# Editing a helical minibinder against an anti-sigma factor antagonist

The binder covered a patch of helices and adjoining loops on an anti-sigma factor antagonist from Bacillota. Leucines and isoleucines made up the nonpolar part of this surface, with a polar stretch of aspartate, serine and threonine beside them and lysines around the rim.

Target sequence: MSFQIEKFIEDKKVRIVPVGDLDIVNSKGFKDEVLKLMDENQEILIDGEKLDYMDSTGLGVLISLYKKAKSTNSKLRLTKLKPNIYKLLDITGLNNVFEII

Starting binder, 93 residues: SSEELEELEDLLLALILYIKYLLQEASSVEEELEELKKEIERAVEKFLEKQEKSNSEEEIEKSEKELYDELEEIDEKLAKIAKKIEKEEEEKQ

All structures and binding changes described here were predicted by computation, and none was observed in an experiment.

In the starting design, binder helix 1 laid Leu13, Ala14, Leu17, Tyr18 and Tyr21 across the nonpolar patch. Its Glu7, Asp10 and Glu25 formed salt bridges with target Lys31, Lys67 and Lys87, respectively. From helix 3, Asp75 reached target Ser56 and Thr57. Each mutant was built on the current lead, the best design up to that point, and compared with it.

## Around target Asp55 and Leu59

Leu15→Gln/Ala79→Val greatly improved predicted binding. Binder Ala79 had only grazed target Asp55, whereas the larger valine rested against it. Gln15, like the leucine before it, scarcely reached target Ser56. Elsewhere, binder Asp10 and Leu11 gained contact with target Ile63 and Thr57, and binder Asp75 traded its hydrogen bond to Thr57 for one to the Ser56 backbone. A closer fit of both helices may explain the gain, though neither edit was tested alone. This mutant became the current lead.

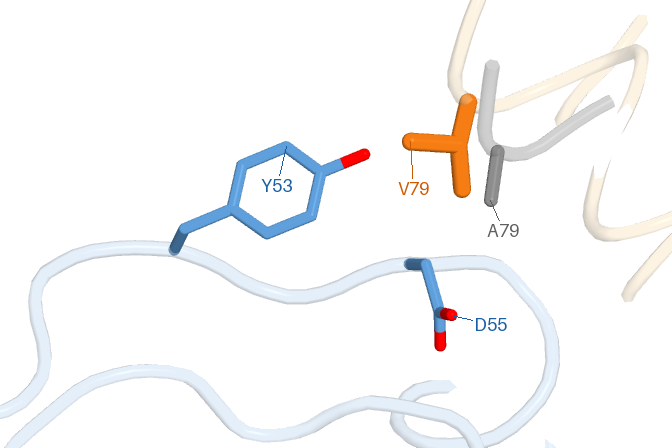
Ala79→Val beside target Tyr53 and Asp55, with the old side chain in gray, the new one in orange and target residues in blue. Here and below, any dashes link polar atoms that lie close in one sampled model; the discussion ignores those that don't recur across predictions.

Ala14→Ile/Leu78→Thr was predicted to bind far worse. Binder Ala14 had sat against target Leu59, while Leu78 only brushed target Ser56. The mutant could not be placed reliably on the target. A branched isoleucine may have been too large for a space that suited a methyl group, but the threonine could also have disturbed the binder's own packing.

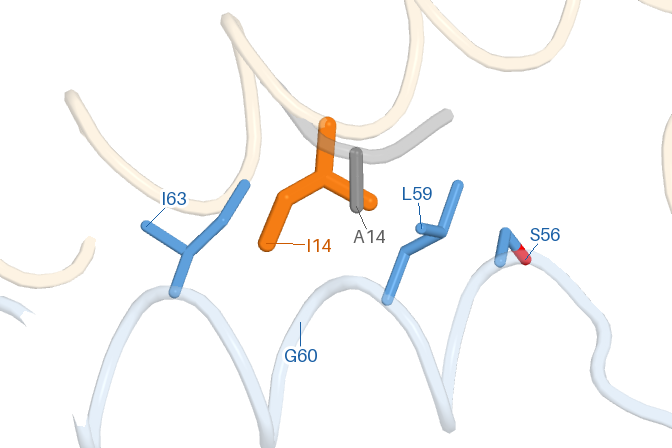
Ala14→Ile with target Ser56, Leu59, Gly60 and Ile63.

## The lysine rim and target Thr57

With Asp10→Phe/Glu25→Asp, predicted binding was sharply reduced. Binder Asp10 had touched target Ile63, hydrogen-bonded to Ser64 and paired with Lys67, and binder Glu25 had paired with target Lys87. Phenylalanine can supply neither polar interaction, and aspartate has less reach than glutamate. No dependable pose emerged to show which change mattered.

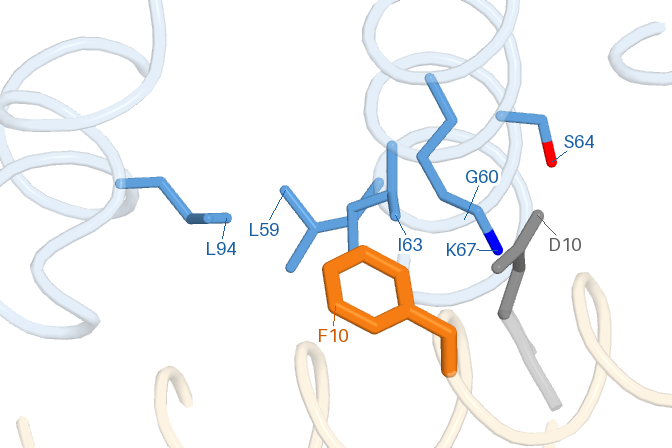
Asp10→Phe laid onto the earlier design's pose, near target Ile63, Ser64 and Lys67.

Leu11→Asn/Glu72→Trp greatly reduced predicted binding. Binder Leu11 had leaned on target Thr57, but asparagine made no lasting contact. Trp72 touched target Ile24, as the glutamate had. The salt bridge from binder Glu7 to target Lys31 also disappeared, along with the hydrogen bond from binder Tyr18 to the target Met54 backbone, suggesting that helix 1 had loosened.

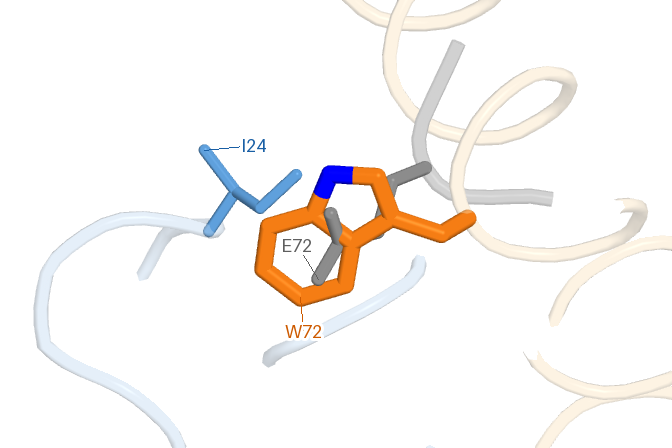
Glu72→Trp next to target Ile24.

## The nonpolar face of helix 1

The Leu13→Trp/Tyr21→Thr mutant was predicted to bind much worse. In the current lead, Leu13 met target Ile63 and Tyr21 covered target Leu88 and Ile91. The mutant's placement was uncertain. Crowding by tryptophan and loss of the broad tyrosine ring were both plausible causes.

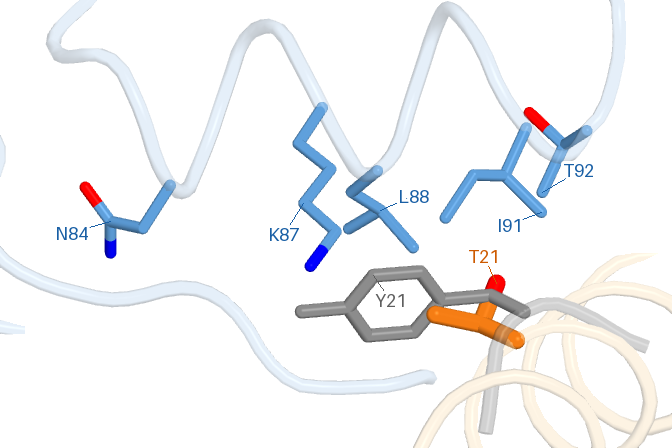
Tyr21→Thr with target Lys87, Leu88 and Ile91.

Predicted binding was also greatly reduced by Ala14→Ser/Leu17→Tyr. Binder Ala14 had faced target Leu59, and Leu17 had nestled against target Thr92 and Leu94. Both edits brought hydroxyl groups to a largely nonpolar surface, and tyrosine added bulk. Either could have been costly, but there was no trustworthy complex to inspect.

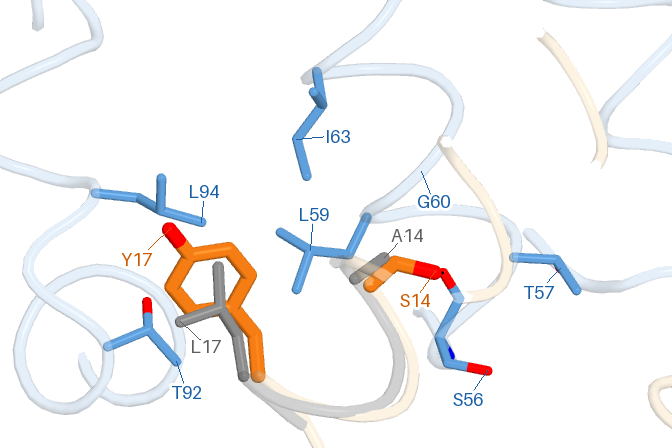
Leu17→Tyr and Ala14→Ser near target Leu59, Ile63, Thr92 and Leu94.

## Near target Tyr53 and Lys87

Tyr18→Trp/Glu25→Asp was predicted to bind far worse. Binder Trp18 kept the tyrosine's contacts with target Asp55, Ser56 and Leu88 and its hydrogen bond to the Met54 backbone, but it lay against Tyr53 instead of hydrogen-bonding to it. Binder Asp25 lost the salt bridge to target Lys87, which binder Tyr21 now touched. These modest differences did not readily explain so large a loss.

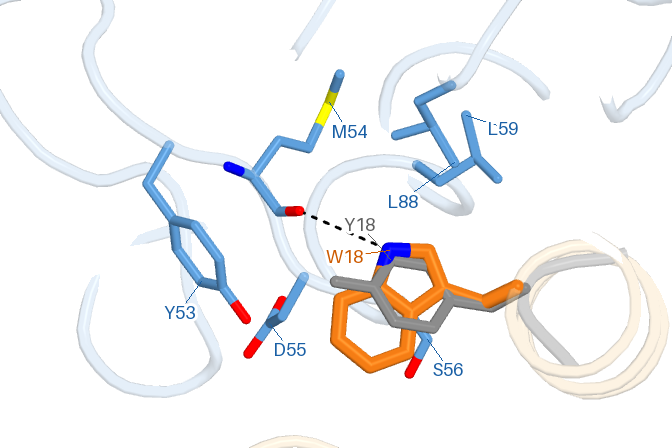
Tyr18→Trp among target Tyr53, Met54, Asp55, Ser56 and Leu88.

Glu25→Arg/Ala82→Glu improved predicted binding. Binder Ala82 had hardly reached target Tyr53, while the longer glutamate lay against it and formed a hydrogen bond, as binder Tyr18 gave up its own bond to that residue. Arg25 lost the salt bridge and only skimmed target Lys87, and binder Tyr21 gained contact with that lysine. The salt bridge was evidently dispensable here, and the added contact with Tyr53 may have supplied the gain. Both edits were carried forward in the current lead.

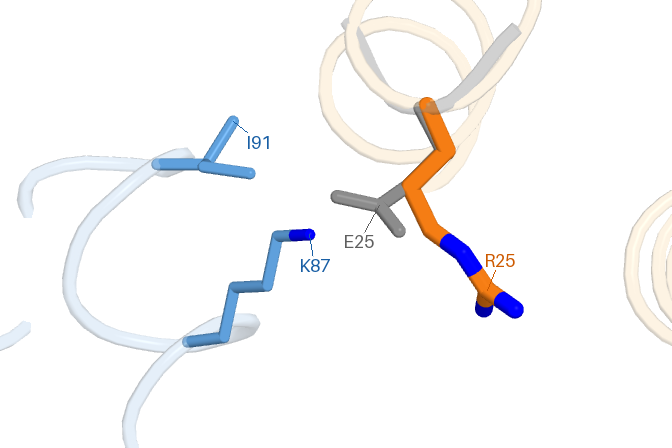
Glu25→Arg near target Lys87 and Ile91.

For Leu11→Asn/Glu82→Val, predicted binding was greatly reduced. Binder Val82 still touched target Tyr53 but could not hydrogen-bond to it. Asn11 again let go of target Thr57, and binder Tyr18 again lost its bond to the target Met54 backbone, though it regained the one to Tyr53. The repeated pattern cast suspicion on Asn11 without isolating it.

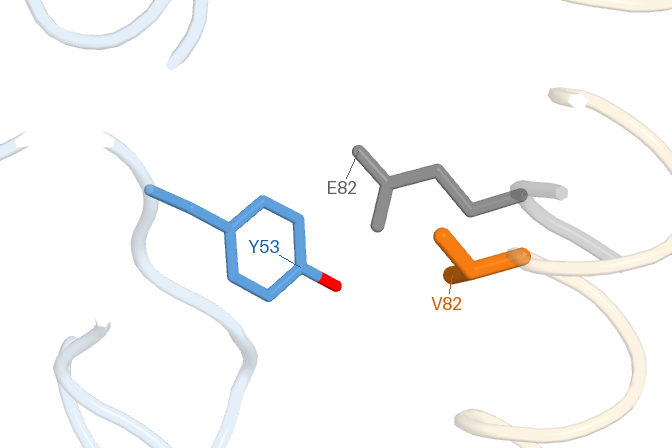
Glu82→Val beside target Tyr53.

Glu6→Asp/Glu82→Asp left predicted binding essentially unchanged. Binder Asp82 preserved both the contact and the hydrogen bond with target Tyr53, and position 6 lost only a glancing approach to target Lys67. The shorter acids appeared to be tolerated, but the current lead stayed as it was.

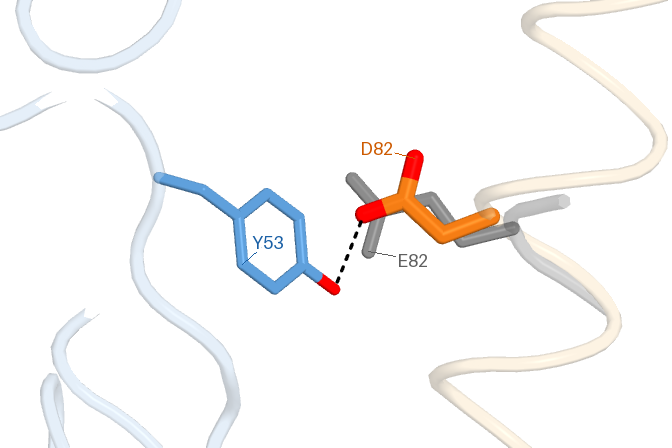
Glu82→Asp beside target Tyr53.

## Along helix 1 and its flanks

Leu11→Lys/Ala14→Phe was predicted to bind much worse. The original binder residues had fitted against target Thr57 and Leu59, and the mutant had no well-defined position on the target. A charge at position 11 and a large ring at position 14 probably suited this close approach poorly.

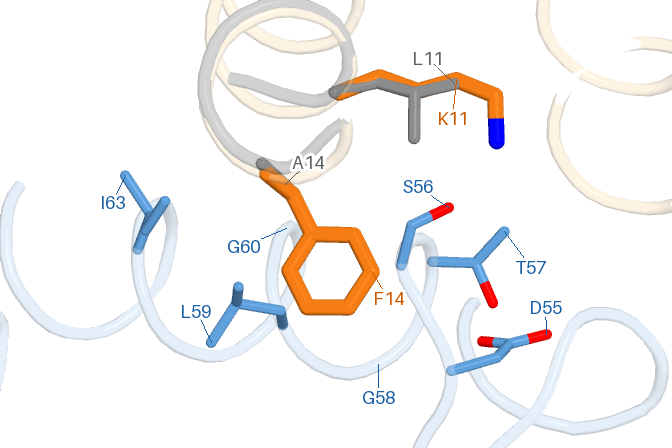
Ala14→Phe and Leu11→Lys laid onto the earlier design's pose, near target Thr57, Leu59 and Gly60.

Glu6→Asp/Leu11→Pro strongly reduced predicted binding. Neither new residue held a steady contact, so binder position 11 again lost target Thr57. Binder Tyr21 and Glu72 also parted from target Lys87 and Ile24, although binder Asp75 picked up the latter. Since Asp6 had been tolerated earlier, proline was the likelier cause: it removes the leucine side chain and lacks the backbone NH that helps hold a helix together.

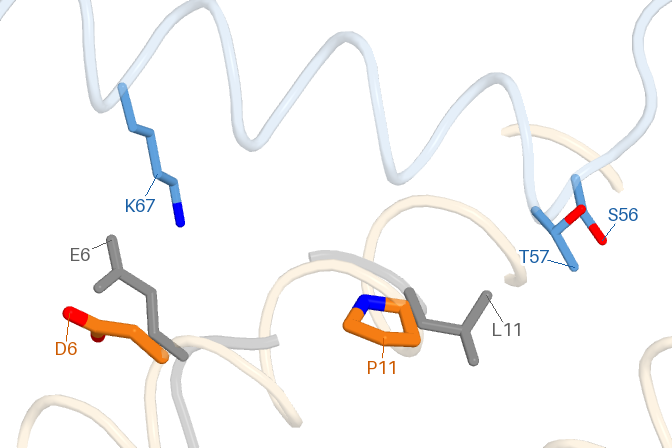
Leu11→Pro and Glu6→Asp with target Ser56, Thr57 and Lys67.

With Glu7→Lys/Tyr21→Leu, the design was predicted to bind far worse. Binder Glu7 had paired with target Lys31, and Tyr21 had spanned target Lys87, Leu88 and Ile91. No reliable arrangement was found for the mutant. Repulsion between lysines, reduced coverage at position 21, or both could have been responsible.

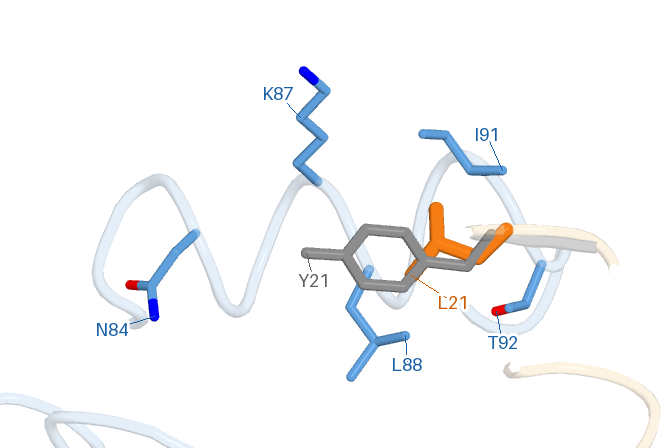
Tyr21→Leu laid onto the earlier design's pose, near target Lys87, Leu88 and Ile91.

Glu6→Ile/Lys20→Phe reduced predicted binding. Both binder positions had been marginal, but Ile6 now met target Thr57, Gly60 and Val61, and Phe20 met target Ile91. Binder Glu7 lost its salt bridge to target Lys31, binder Leu5 made a backbone hydrogen bond to that lysine, and binder Glu9 paired with target Lys67. The new nonpolar side chains may have drawn helix 1 into a different, less favorable position.

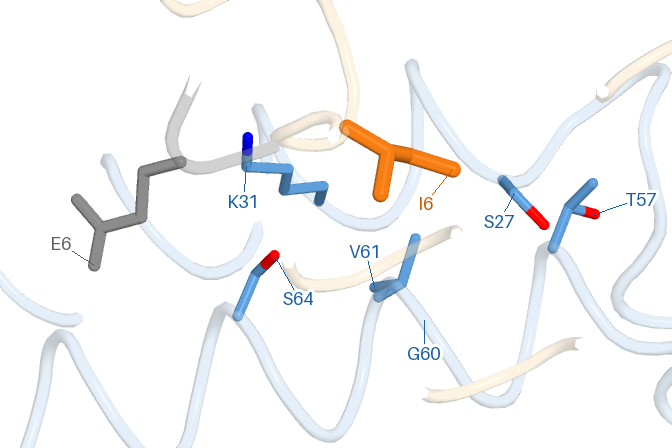
Glu6→Ile with the old binder laid onto the new pose, near target Thr57, Gly60 and Val61.

## Helix 3 against target Ser56

Predicted binding was about the same with Asp75→Asn/Glu82→Leu. Binder Asn75 kept the hydrogen bonds to target Ser56 and replaced a like-charge approach to target Asp55 with another hydrogen bond. Leu82 retained contact with target Tyr53 but lost the hydrogen bond. The edits may have offset each other, or each may have mattered little. Neither was kept.

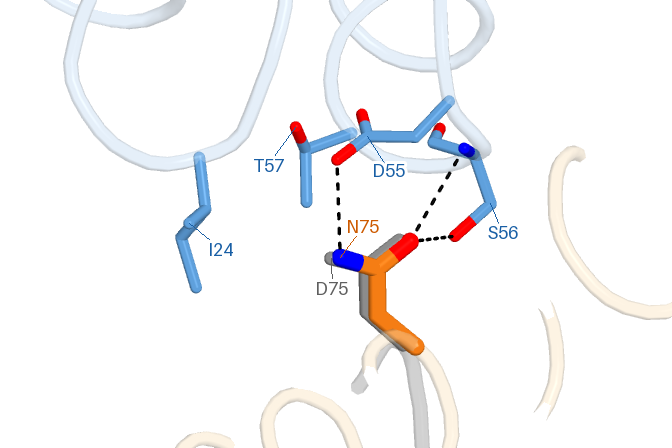
Asp75→Asn with target Ile24, Asp55, Ser56 and Thr57.

Leu67→Ala/Asp75→His was predicted to bind worse. Binder position 67 had no lasting target contact before or after. His75 touched target Ile24 and Thr57 but lost the aspartate's hydrogen bonds to Ser56, and binder Leu11 came away from Thr57. The ring probably fitted this polar site less well than aspartate or asparagine, although Ala67 could have affected the binder's fold.

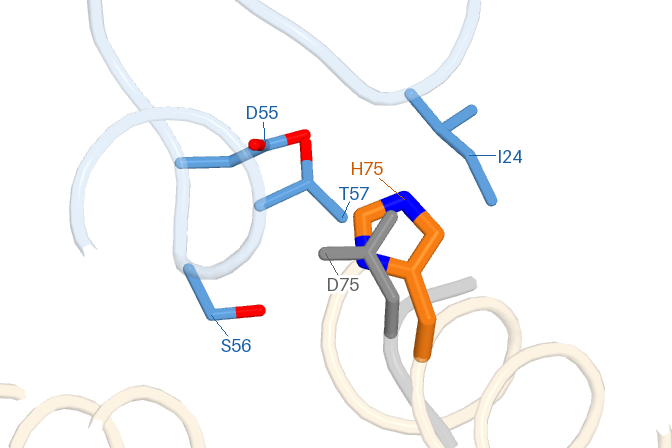
Asp75→His with target Ile24, Asp55, Ser56 and Thr57.

Leu13→His/Leu78→Lys greatly reduced predicted binding. Binder His13 only grazed target Ile63, where leucine had made firm contact. Lys78 turned a faint contact with target Ser56 into a hydrogen bond, but binder Tyr18 and Asp75 lost their bonds to the target backbone at Met54 and Ser56. The new bond, and a restored one from Tyr18 to target Tyr53, apparently could not make up for these losses.

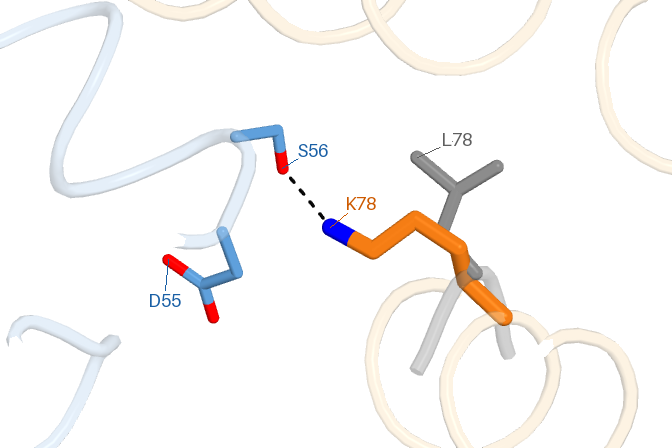
Leu78→Lys near target Asp55 and Ser56.

## The whole interface

The best design carried Leu15→Gln/Glu25→Arg/Ala79→Val/Ala82→Glu and was predicted to bind far better than the start. Its interface was modelled with confidence and included a hydrogen bond from binder Gln15 to target Ser56.

Final sequence: SSEELEELEDLLLAQILYIKYLLQRASSVEEELEELKKEIERAVEKFLEKQEKSNSEEEIEKSEKELYDELEEIDEKLVKIEKKIEKEEEEKQ

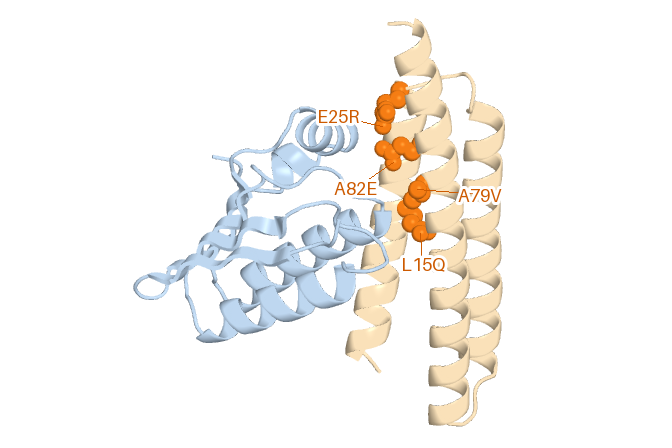
The whole final complex, with the target in pale blue, the binder in pale orange and side chains that differ from the start as orange spheres.

Because edits came in pairs, preferences at single positions remain inferences. On binder helix 1, the predictions favored leucines at 11, 13 and 17 against target Thr57, Ile63 and Thr92/Leu94, with a small alanine at 14 against target Leu59. They also favored tyrosines at 18 and 21 over target Leu88, the first bonding to the Met54 backbone, and acids at 7 and 10 facing target Lys31 and Lys67. A salt bridge from binder position 25 was not required.

On helix 3, the predictions favored a compact hydrogen-bonding residue at 75, aspartate or asparagine, for target Ser56. Valine at 79 against target Asp55 did well together with glutamine at 15. Binder position 82 seemed to need enough length to reach target Tyr53, whether glutamate, aspartate or, alongside Asn75, leucine.

The predictions argued against polar residues or proline in place of the interface leucines, extra bulk at 13, 14 or 17, smaller side chains at 21, and nonpolar additions on the flanks that could shift helix 1.